Target, a DUF4296 domain-containing protein from Cytophagales: MKKTIFFFVFVIGVISCGDDKAPPYLLSEDEMVGVMVDIHMAEGMASSLPVSYDSSKKLYPLFESRVFEKHQVTDTTYTKSLEFYLRDTEKMKELYGRVIDSLNVKEKIGQEED

Starting nanobody binder, numbered sequentially along its chain: QLQLVESGGGLVQAGGSLRLSCTASGRTYAMGWFRQGPGKEREFVASISWSGDLTYYADSVKGRFTISRDNAKNTLYLQMNSLKSEDTAVYYCAKIDSVLRLLGMGQEGGYDVWGKGTRVTVSS

The predicted pose of the binder on its target:
């Protein structure tokens, strides 16, 4: 009974892929991955600075805004796009897997240069 | 160090209502409410995304509690109706200010910053 209802909701959600035409603000999957990778790198740099916890947290918006400038996106557009993708758990797992793969490659390159 | 300030807690009779508020400073990608009852571990209550379009509730509060936010005031609310004695707890406001941790909106581990809490006591 509960699983049947839950399954029916999931089927409706899958059909919603045709219902939910891509919003005008929606970043492509490739662009989402690129921005997310760069946000990860920026937050990693901020957390590695020899400053207090409070000072480090104040730097996050500055580092993040430079990532948004690089990709020519607004914080609002990025955040709304992320919320859109979060509605589809399988899609989000795929995107995040691509982010992790990209970060692993960048870490290896950084270790070799440093 | 007070990035999140809760208010609105107090003593209320069972069946009554309270509205909690939490004023945030800085960037927020999601906000949530957690609670810790006497002798219990802290548990998730509700969360809301920055746009307000994505919300989650613990099963124990669905239909009774409503989470909302006002981005102009950077304030989070929890409207608690039909209160029960098991709702007695310290209620914590929390936020996600890292875009990547937004994946953990429904989990304690996704939240970066925590308030000091406000006490709610429901008497019979």
């Amino acid at each position: 009974m509960k699983k049947t209802i839950f399954f029916f909701v999931f089927v409706i959600g899958v059909i919603s892929c045709g219902d939910d035409k891509a919003p005008p603000y929606l970043l492509s999957e490739d662009e989402m991955v690129g921005v997310m990778v760069d946000i990860h790198m920026a937050e990693g740099m901020a957390s590695s600075l020899p400053v207090s916890y409070d000072s480090s947290k104040k730097l996050y918006p500055l580092f993040e805004s430079r990532v948004f400038e690089k990709h020519q996106v607004t914080d609002t557009t990025y955040t709304k796009s992320l919320e859109f993708y979060l509605r589809d758990t399988e899609k989000m797992k795929e995107l995040y897997g691509r982010v992790i793969d990209s970060l692993n490659v960048k870490e290896k390159i950084g270790q070799e240069e440093d | 160090q007070l990035q999140l300030v809760e208010s609105g807690g107090g003593l209320v009779q069972a069946g009554g209502s309270l509205r909690l508020s939490c004023t945030a400073s800085g960037r927020t990608y999601a906000m949530g409410w957690f609670r810790q009852g006497p002798g219990k571990e802290r548990e998730f209550v509700a969360s809301i995304s920055w746009s307000g379009d994505l919300t989650y509730y613990a099963d124990s509060v669905k239909g009774r509690f409503t989470i909302s936010r006002d981005n102009a005031k950077n304030t989070l609310y929890l409207q608690m109706n039909s209160l029960k004695s098991e709702d007695t707890a310290v209620y914590y406001c929390a936020k996600i200010d890292s875009v990547l941790r937004l994946l953990g909106m429904g989990q304690e581990g996704g939240y970066d910053v925590w308030g000091k809490g406000t006490r709610v006591t429901v008497s019979s």

All structures and outcomes below come from computation, not from measurement.

## Mutant 1: Y29T

What would you expect if Y29T were applied to the starting binder?

Prediction: Expect roughly unchanged binding. The mutation trades a large aromatic side chain for a small polar one. The binder has no reliable placement on the target with either residue, so there are no contacts to compare. The starting design remains the best design so far.

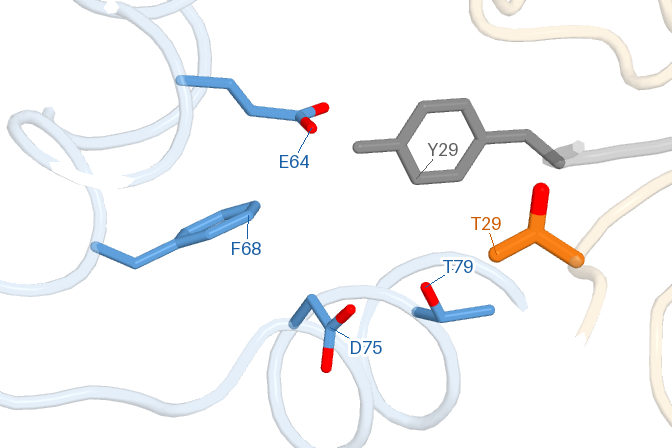
Y29T, with the old side chain in gray, the new one in orange, and target E64, F68, D75 and T79 in blue. The close-ups each come from a single predicted structure, whose polar contacts are dashed; the discussion ignores those that don't recur across predictions.

## Mutant 2: S98R

How does predicted affinity change with S98R?

Prediction: It falls. A small serine in the binder's CDR3 loop becomes a long, positively charged arginine. Neither version docks convincingly, so contacts cannot explain the decline, and the mutation is dropped.

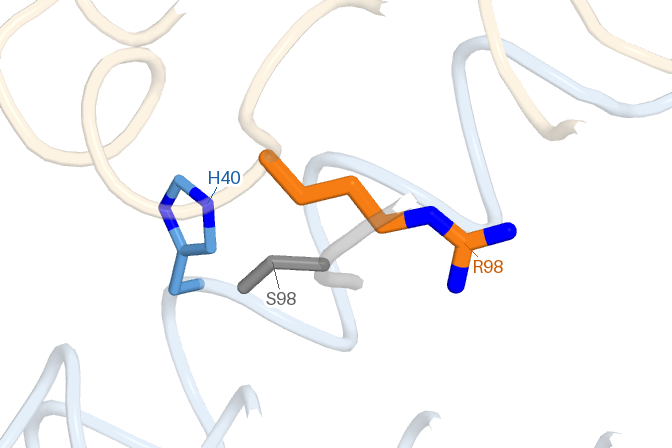
S98R with target H40, the old binder overlaid on the new pose.

## Mutant 3: L54I+D97E

Does L54I+D97E damage the interface with the target?

Prediction: No, it likely benefits binding greatly. A binder that had no dependable placement now has one. Its I54, in CDR2, rests against target E83, L86 and R87, while its E97, in CDR3, only grazes target E43.

Isoleucine branches nearer the backbone than leucine and may fit that helical surface better, and glutamate carries the same charge as aspartate with a longer reach. This mutant cannot separate the two effects. Both mutations are carried forward in the best design so far.

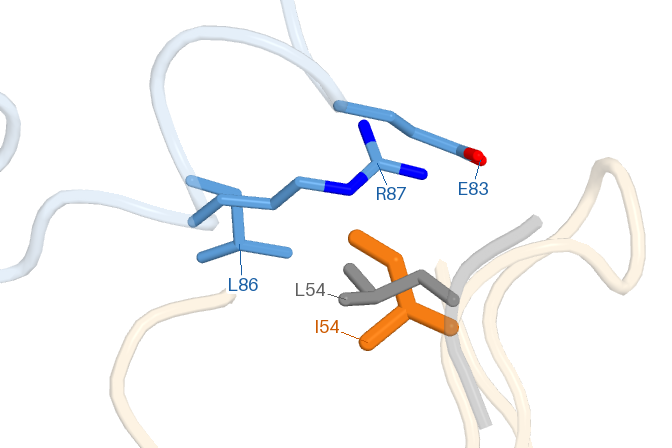
L54I with target E83, L86 and R87.

## Mutant 4: R27M

Is binding to the target preserved in the R27M mutant?

Prediction: No, it is sharply reduced. Binder R27, in CDR1, lies against target Y60 and forms salt bridges with target E64 and D75. Methionine keeps a long, flexible chain but has no charge, and the mutant loses its defined binding mode. This acidic patch seems to need a positive partner, so R27 stays.

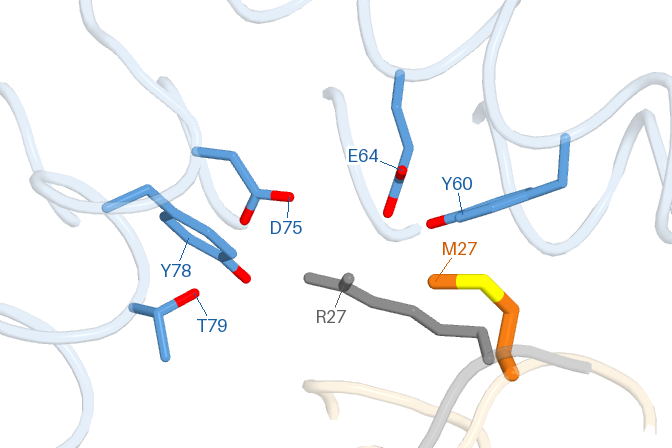
R27M overlaid on the earlier design's pose, with target Y60, E64 and D75.

## Mutant 5: S51V

What does S51V do to the strength of the complex?

Prediction: It weakens it. Binder S51, in CDR2, hydrogen-bonds to target E83 through both its backbone and its hydroxyl. Valine keeps the backbone bond, but its side chain can only lean on E83. The binder shifts, bringing its V99 against target Y78 and its L102 against target T79. These gains apparently do not repay the lost hydrogen bond, and serine is retained.

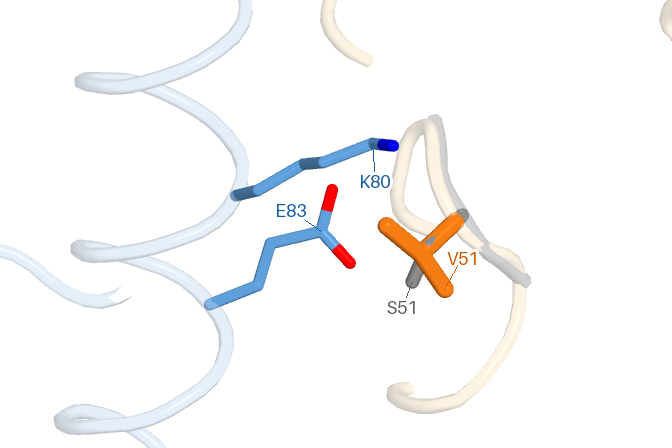
S51V with target K80 and E83, the old binder overlaid on the new pose.

## Mutant 6: W50H+I54W

Is the W50H+I54W mutant going to bind the target worse?

Prediction: Yes, much worse. Binder W50 sits against target T79 and makes a backbone hydrogen bond to E83, while binder I54 covers target E83, L86 and R87. With both replaced, no reliable complex emerges. Histidine may offer too little surface, or tryptophan may be too bulky at position 54, but the pair does not reveal which. Neither is kept.

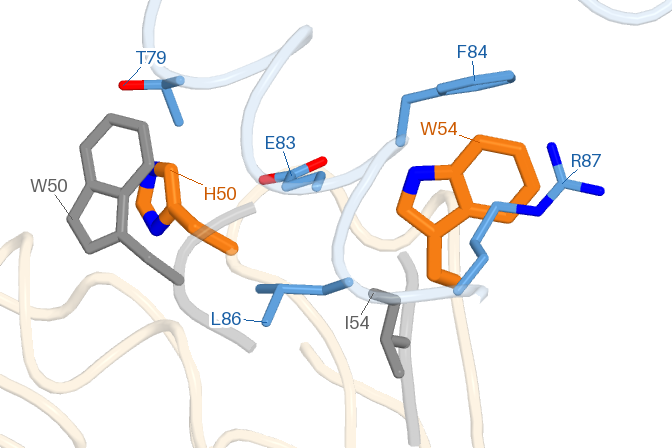
W50H+I54W with target T79, E83, L86 and R87.

## Mutant 7: W50L+L103T

What would you expect from applying W50L+L103T to the binder?

Prediction: Expect far weaker binding. Binder L103, in CDR3, nestles against target M92, K93 and Y96, and threonine is shorter and more polar. W50L also removes the ring that meets target T79. The mutant no longer docks convincingly, plausibly from losing nonpolar surface at either site or both, and it is set aside.

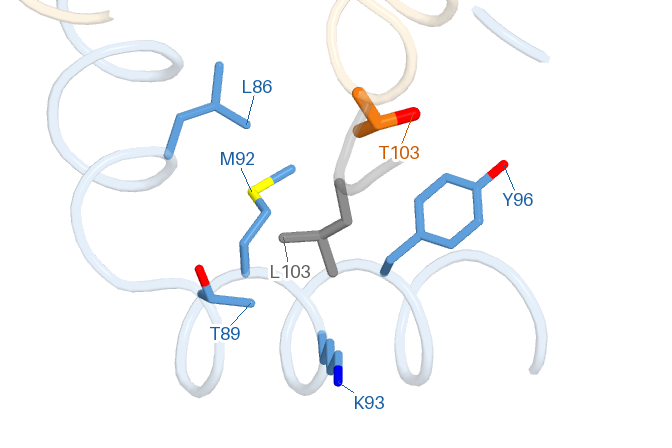
L103T with target M92, K93 and Y96.

## Mutant 8: E108P

What change in predicted affinity results from E108P?

Prediction: Affinity rises. Neither glutamate nor proline at this CDR3 position keeps in touch with the target, so direct contacts do not explain the gain. Proline might stiffen the loop in a useful shape, or losing a negative charge might help near an acidic surface. E108P joins the best design so far.

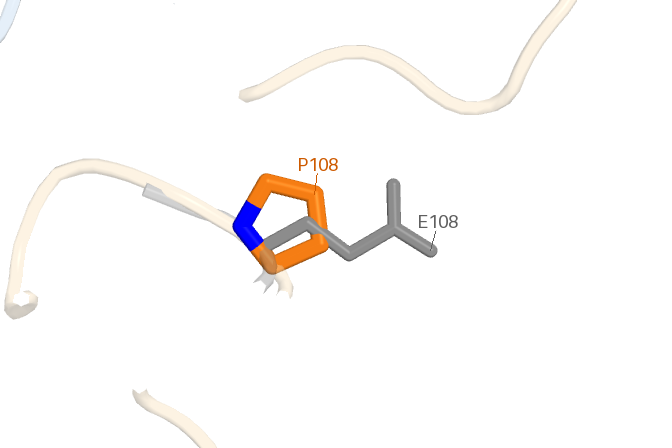
E108P, the old binder overlaid on the new pose, with no target residue close enough to draw.

## Mutant 9: M105W

Can you tell whether M105W damages the interface?

Prediction: Yes, binding likely suffers. Binder M105 only brushes target L86, and tryptophan does no more despite its size. The binder also takes up a different pose. The local contact does not account for the loss, though the rigid ring may disturb the way CDR3 sits. Methionine stays.

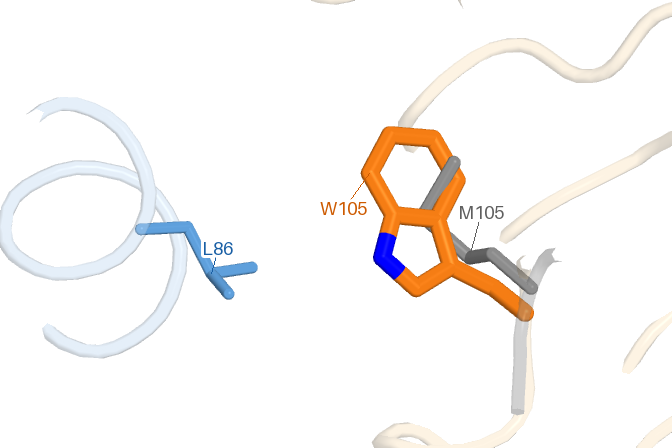
M105W with target L86, the old binder overlaid on the new pose.

## Mutant 10: E97D

Is binding preserved with E97D, which restores the starting residue?

Prediction: No, it is greatly reduced. In the best design so far, binder E97 hydrogen-bonds to target Y53, whereas aspartate finds no lasting partner. The pose shifts, and binder Q3 leaves target Y53, binder R27 leaves target Y60, and binder Y29 loses its hydrogen bond to target Y78.

Since the charge is unchanged, reach is probably what matters. The reversal also suggests that D97E contributes to the gain in mutant 3, without showing what L54I adds. E97 is retained.

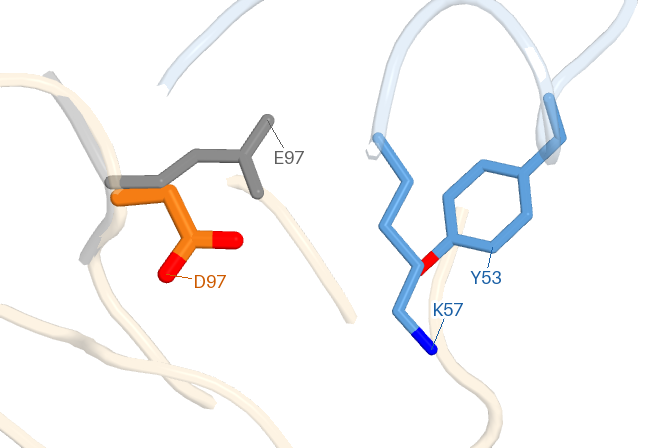
E97D with target Y53 and K57.

## Mutant 11: R27Y+Y29G

What does R27Y+Y29G do to the strength of the complex?

Prediction: It weakens it severely. Tyrosine cannot reproduce the salt bridges from binder R27 to target E64 and D75. Glycine removes the side chain of binder Y29, which hydrogen-bonds to target Y78 and presses against Y78 and L82. The mutant has no trustworthy placement, and either loss could be responsible. Both mutations are dropped.

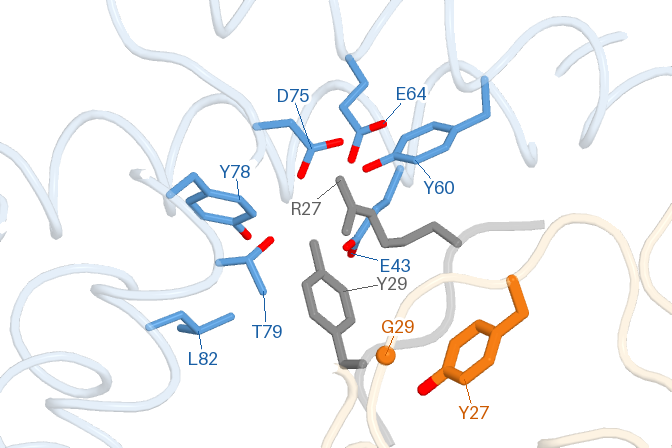
R27Y+Y29G overlaid on the earlier design's pose, with target Y60, E64, D75, Y78 and L82.

## Mutant 12: S98Y

Will the S98Y mutant bind the target worse?

Prediction: Yes, far worse. Binder S98 makes only glancing contact with target E43, yet with tyrosine there the binder has no clear docking position. Arginine here also does worse in the starting design, so this spot may have little room for a large side chain. Serine remains.

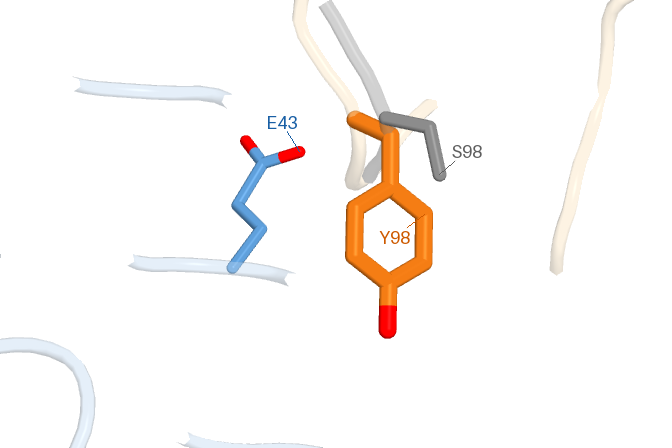
S98Y with target E43.

## Mutant 13: G104L

What would you expect if the binder carried G104L?

Prediction: Expect stronger binding, probably. Neither residue holds a steady contact with the target, so the contacts leave this result unexplained. Leucine allows fewer backbone shapes than glycine and might steady the neighboring binder residues L102 and L103. G104L becomes part of the best design so far.

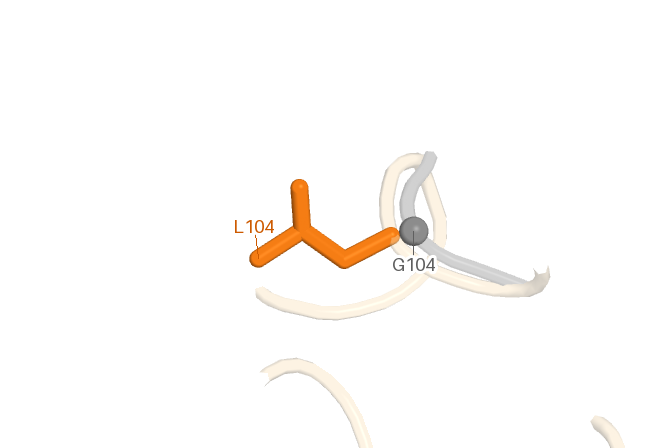
G104L, with no target residue close enough to draw.

## Mutant 14: L103I

How does predicted affinity respond to L103I?

Prediction: It holds steady. Isoleucine gives up the leucine's contact with target T89 but still meets M92, K93 and Y96, and the backbone hydrogen bond to Y96 survives. This patch seems to accept either branching pattern in a nonpolar side chain of this size. With no clear gain, binder L103 stays.

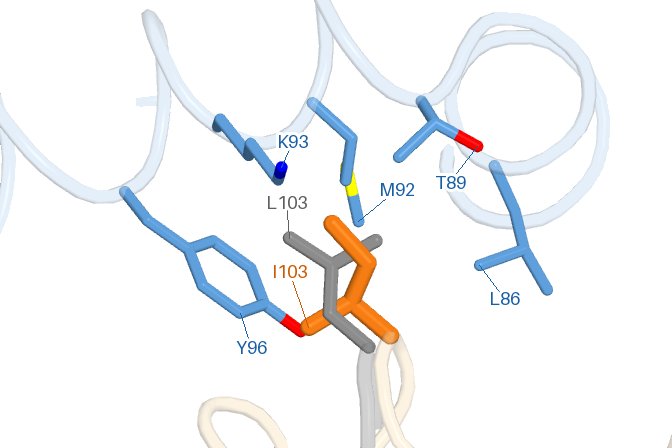
L103I with target T89, M92, K93 and Y96.

## Mutant 15: V99N

Does V99N in the binder damage the interface?

Prediction: Yes, binding likely suffers. The valine tucks against target M36, I39 and L82, with backbone hydrogen bonds to E43 and Y96. Of these, asparagine keeps only the I39 contact and the E43 bond. It adds a hydrogen bond to target Y78, and binder S49 settles against target E83. A polar amide appears to be a poor match for this hydrophobic cluster even with a new bond, so valine is kept.

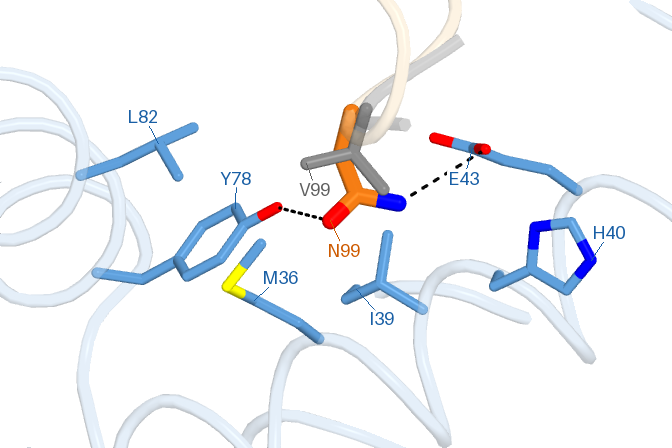
Binder V99N with target M36, I39, E43, Y78 and L82.

## Mutant 16: L100Y+L103I

Is binding to the target preserved in the L100Y+L103I mutant?

Prediction: No, it drops steeply. Binder L100 fits against the target's H40, Y96 and V99, but tyrosine instead lies against target E43 and Y60 and hydrogen-bonds to E43. In the shifted pose, binder I103 meets target L82, L86 and Y96 and lacks the backbone bond to Y96. Binder Y29 trades target Y78 for E64 and T79, and binder R27 loses target Y60.

Because L103I alone changes little, L100Y is the likelier cause, by itself or in combination. Its larger ring may not fit where leucine sits. Neither mutation is carried forward.

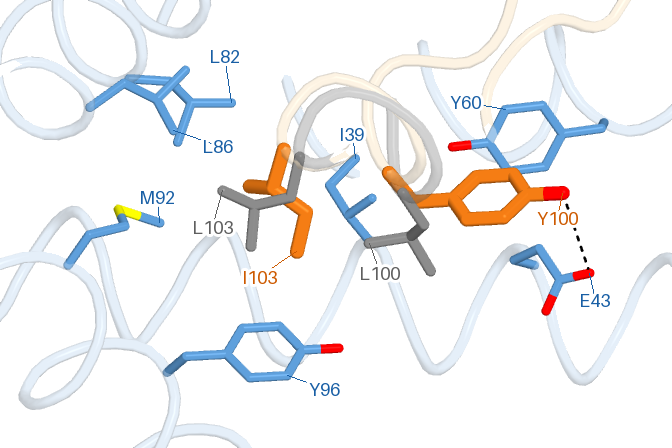
L100Y+L103I with target E43, Y60, L82, L86 and Y96, the old binder overlaid on the new pose.

## Mutant 17: R27Y+Y29A

What does R27Y+Y29A do to the strength of the complex?

Prediction: It weakens it greatly. The binder cannot be placed reliably. Unlike glycine, alanine adds little backbone flexibility, but it still lacks the ring and hydroxyl that binder Y29 offers target Y78 and L82. The charge that pairs with target E64 and D75 is gone too, so the two effects remain entangled. The mutant is discarded.

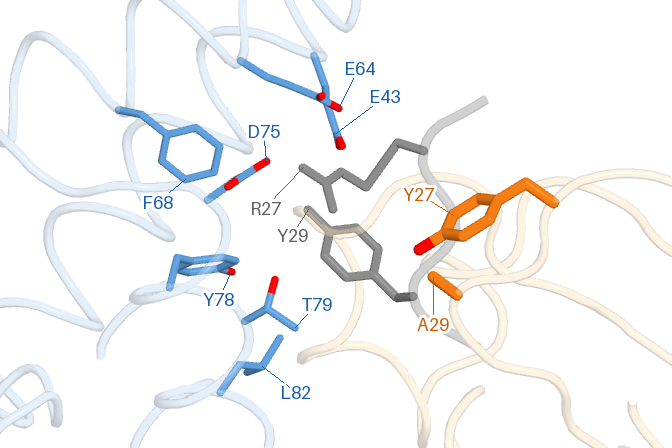
R27Y+Y29A with target E64, D75, Y78 and L82.

## Mutant 18: D112A

Is the D112A mutant going to bind the target worse?

Prediction: No, about equally. This position at the end of CDR3 has no persistent target contact with either residue. Elsewhere, binder S49 gains packing against target E83 and binder S98 hydrogen-bonds to target E43, while binder D53 loses its salt bridge to target R87. These changes may offset one another, and D112 stays.

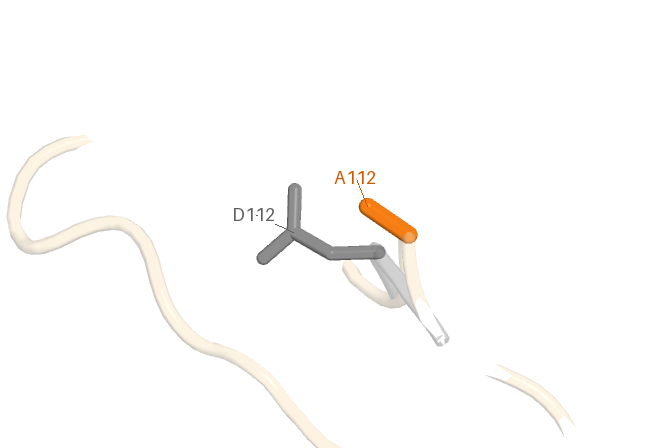
D112A, with no target residue close enough to draw.

## Mutant 19: R27Y+S49Y

What would you expect if R27Y+S49Y were applied to the binder?

Prediction: Expect much weaker binding. The binder adopts a different pose in which its Y27 has no stable partner, forfeiting the arginine's contacts with target Y60, E64 and D75. At binder position 49, the serine's hydrogen bond to target E83 gives way to a tyrosine that bonds to the backbone of target T79 and lies along L82, E83 and L86.

Lost salt bridges would fit the large drop in every mutant that replaces R27, but the effect of S49Y alone is unknown. Neither mutation is kept.

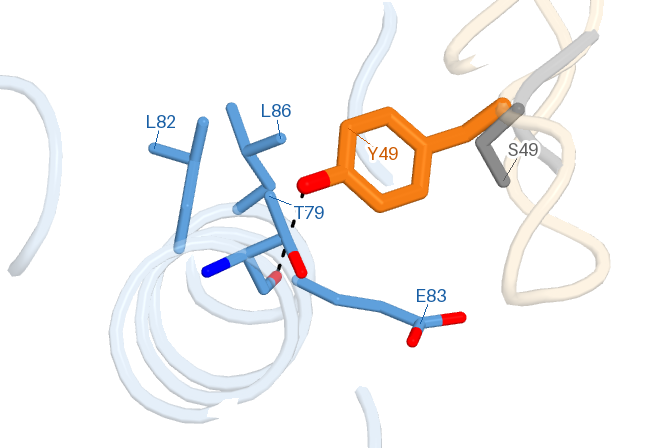
S49Y with target T79, L82, E83 and L86, the old binder overlaid on the new pose.

## The best design overall

The best design is mutant 13, which carries L54I+D97E+G104L+E108P. It has a confidently modelled interface and is predicted to bind far better than the starting nanobody.

Final sequence: QLQLVESGGGLVQAGGSLRLSCTASGRTYAMGWFRQGPGKEREFVASISWSGDITYYADSVKGRFTISRDNAKNTLYLQMNSLKSEDTAVYYCAKIESVLRLLLMGQPGGYDVWGKGTRVTVSS

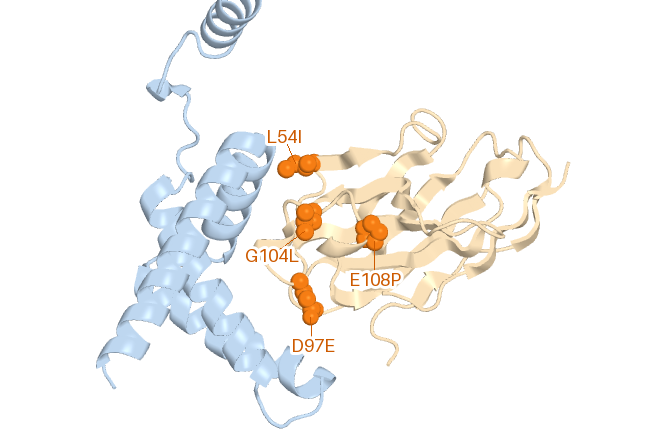
The whole final complex, with the target in pale blue, the binder in pale orange, and side chains that differ from the start as orange spheres.

## What this target wants from a binder

The predictions favor an aliphatic stretch in CDR3. Binder V99 meets target M36, I39 and L82, binder L100 meets target H40, Y96 and V99, binder L102 meets target L82 and L86, and binder L103 meets target T89, M92, K93 and Y96. Backbone hydrogen bonds tie this stretch to target E43 and Y96. Isoleucine serves about as well as leucine at binder position 103.

Around that core, they favor well-placed charges and hydroxyls. Binder R27 pairs with target E64 and D75, and binder S51 bonds to target E83. Binder position 97 appears to need the length of glutamate, which in the final model forms a salt bridge with target K57. Aromatic Y29 and W50 and aliphatic I54 on the binder cover the target helix from Y78 to R87, though their separate contributions are uncertain. Binder L104 and P108 are favored without any steady target contact, so positions outside the contact surface deserve attention too.

The predictions argue against removing the charge at binder position 27, shortening 97, losing the hydroxyl at 51 or putting a polar amide at 99. They also disfavor large side chains at 98, tryptophan at 105 and probably tyrosine at 100.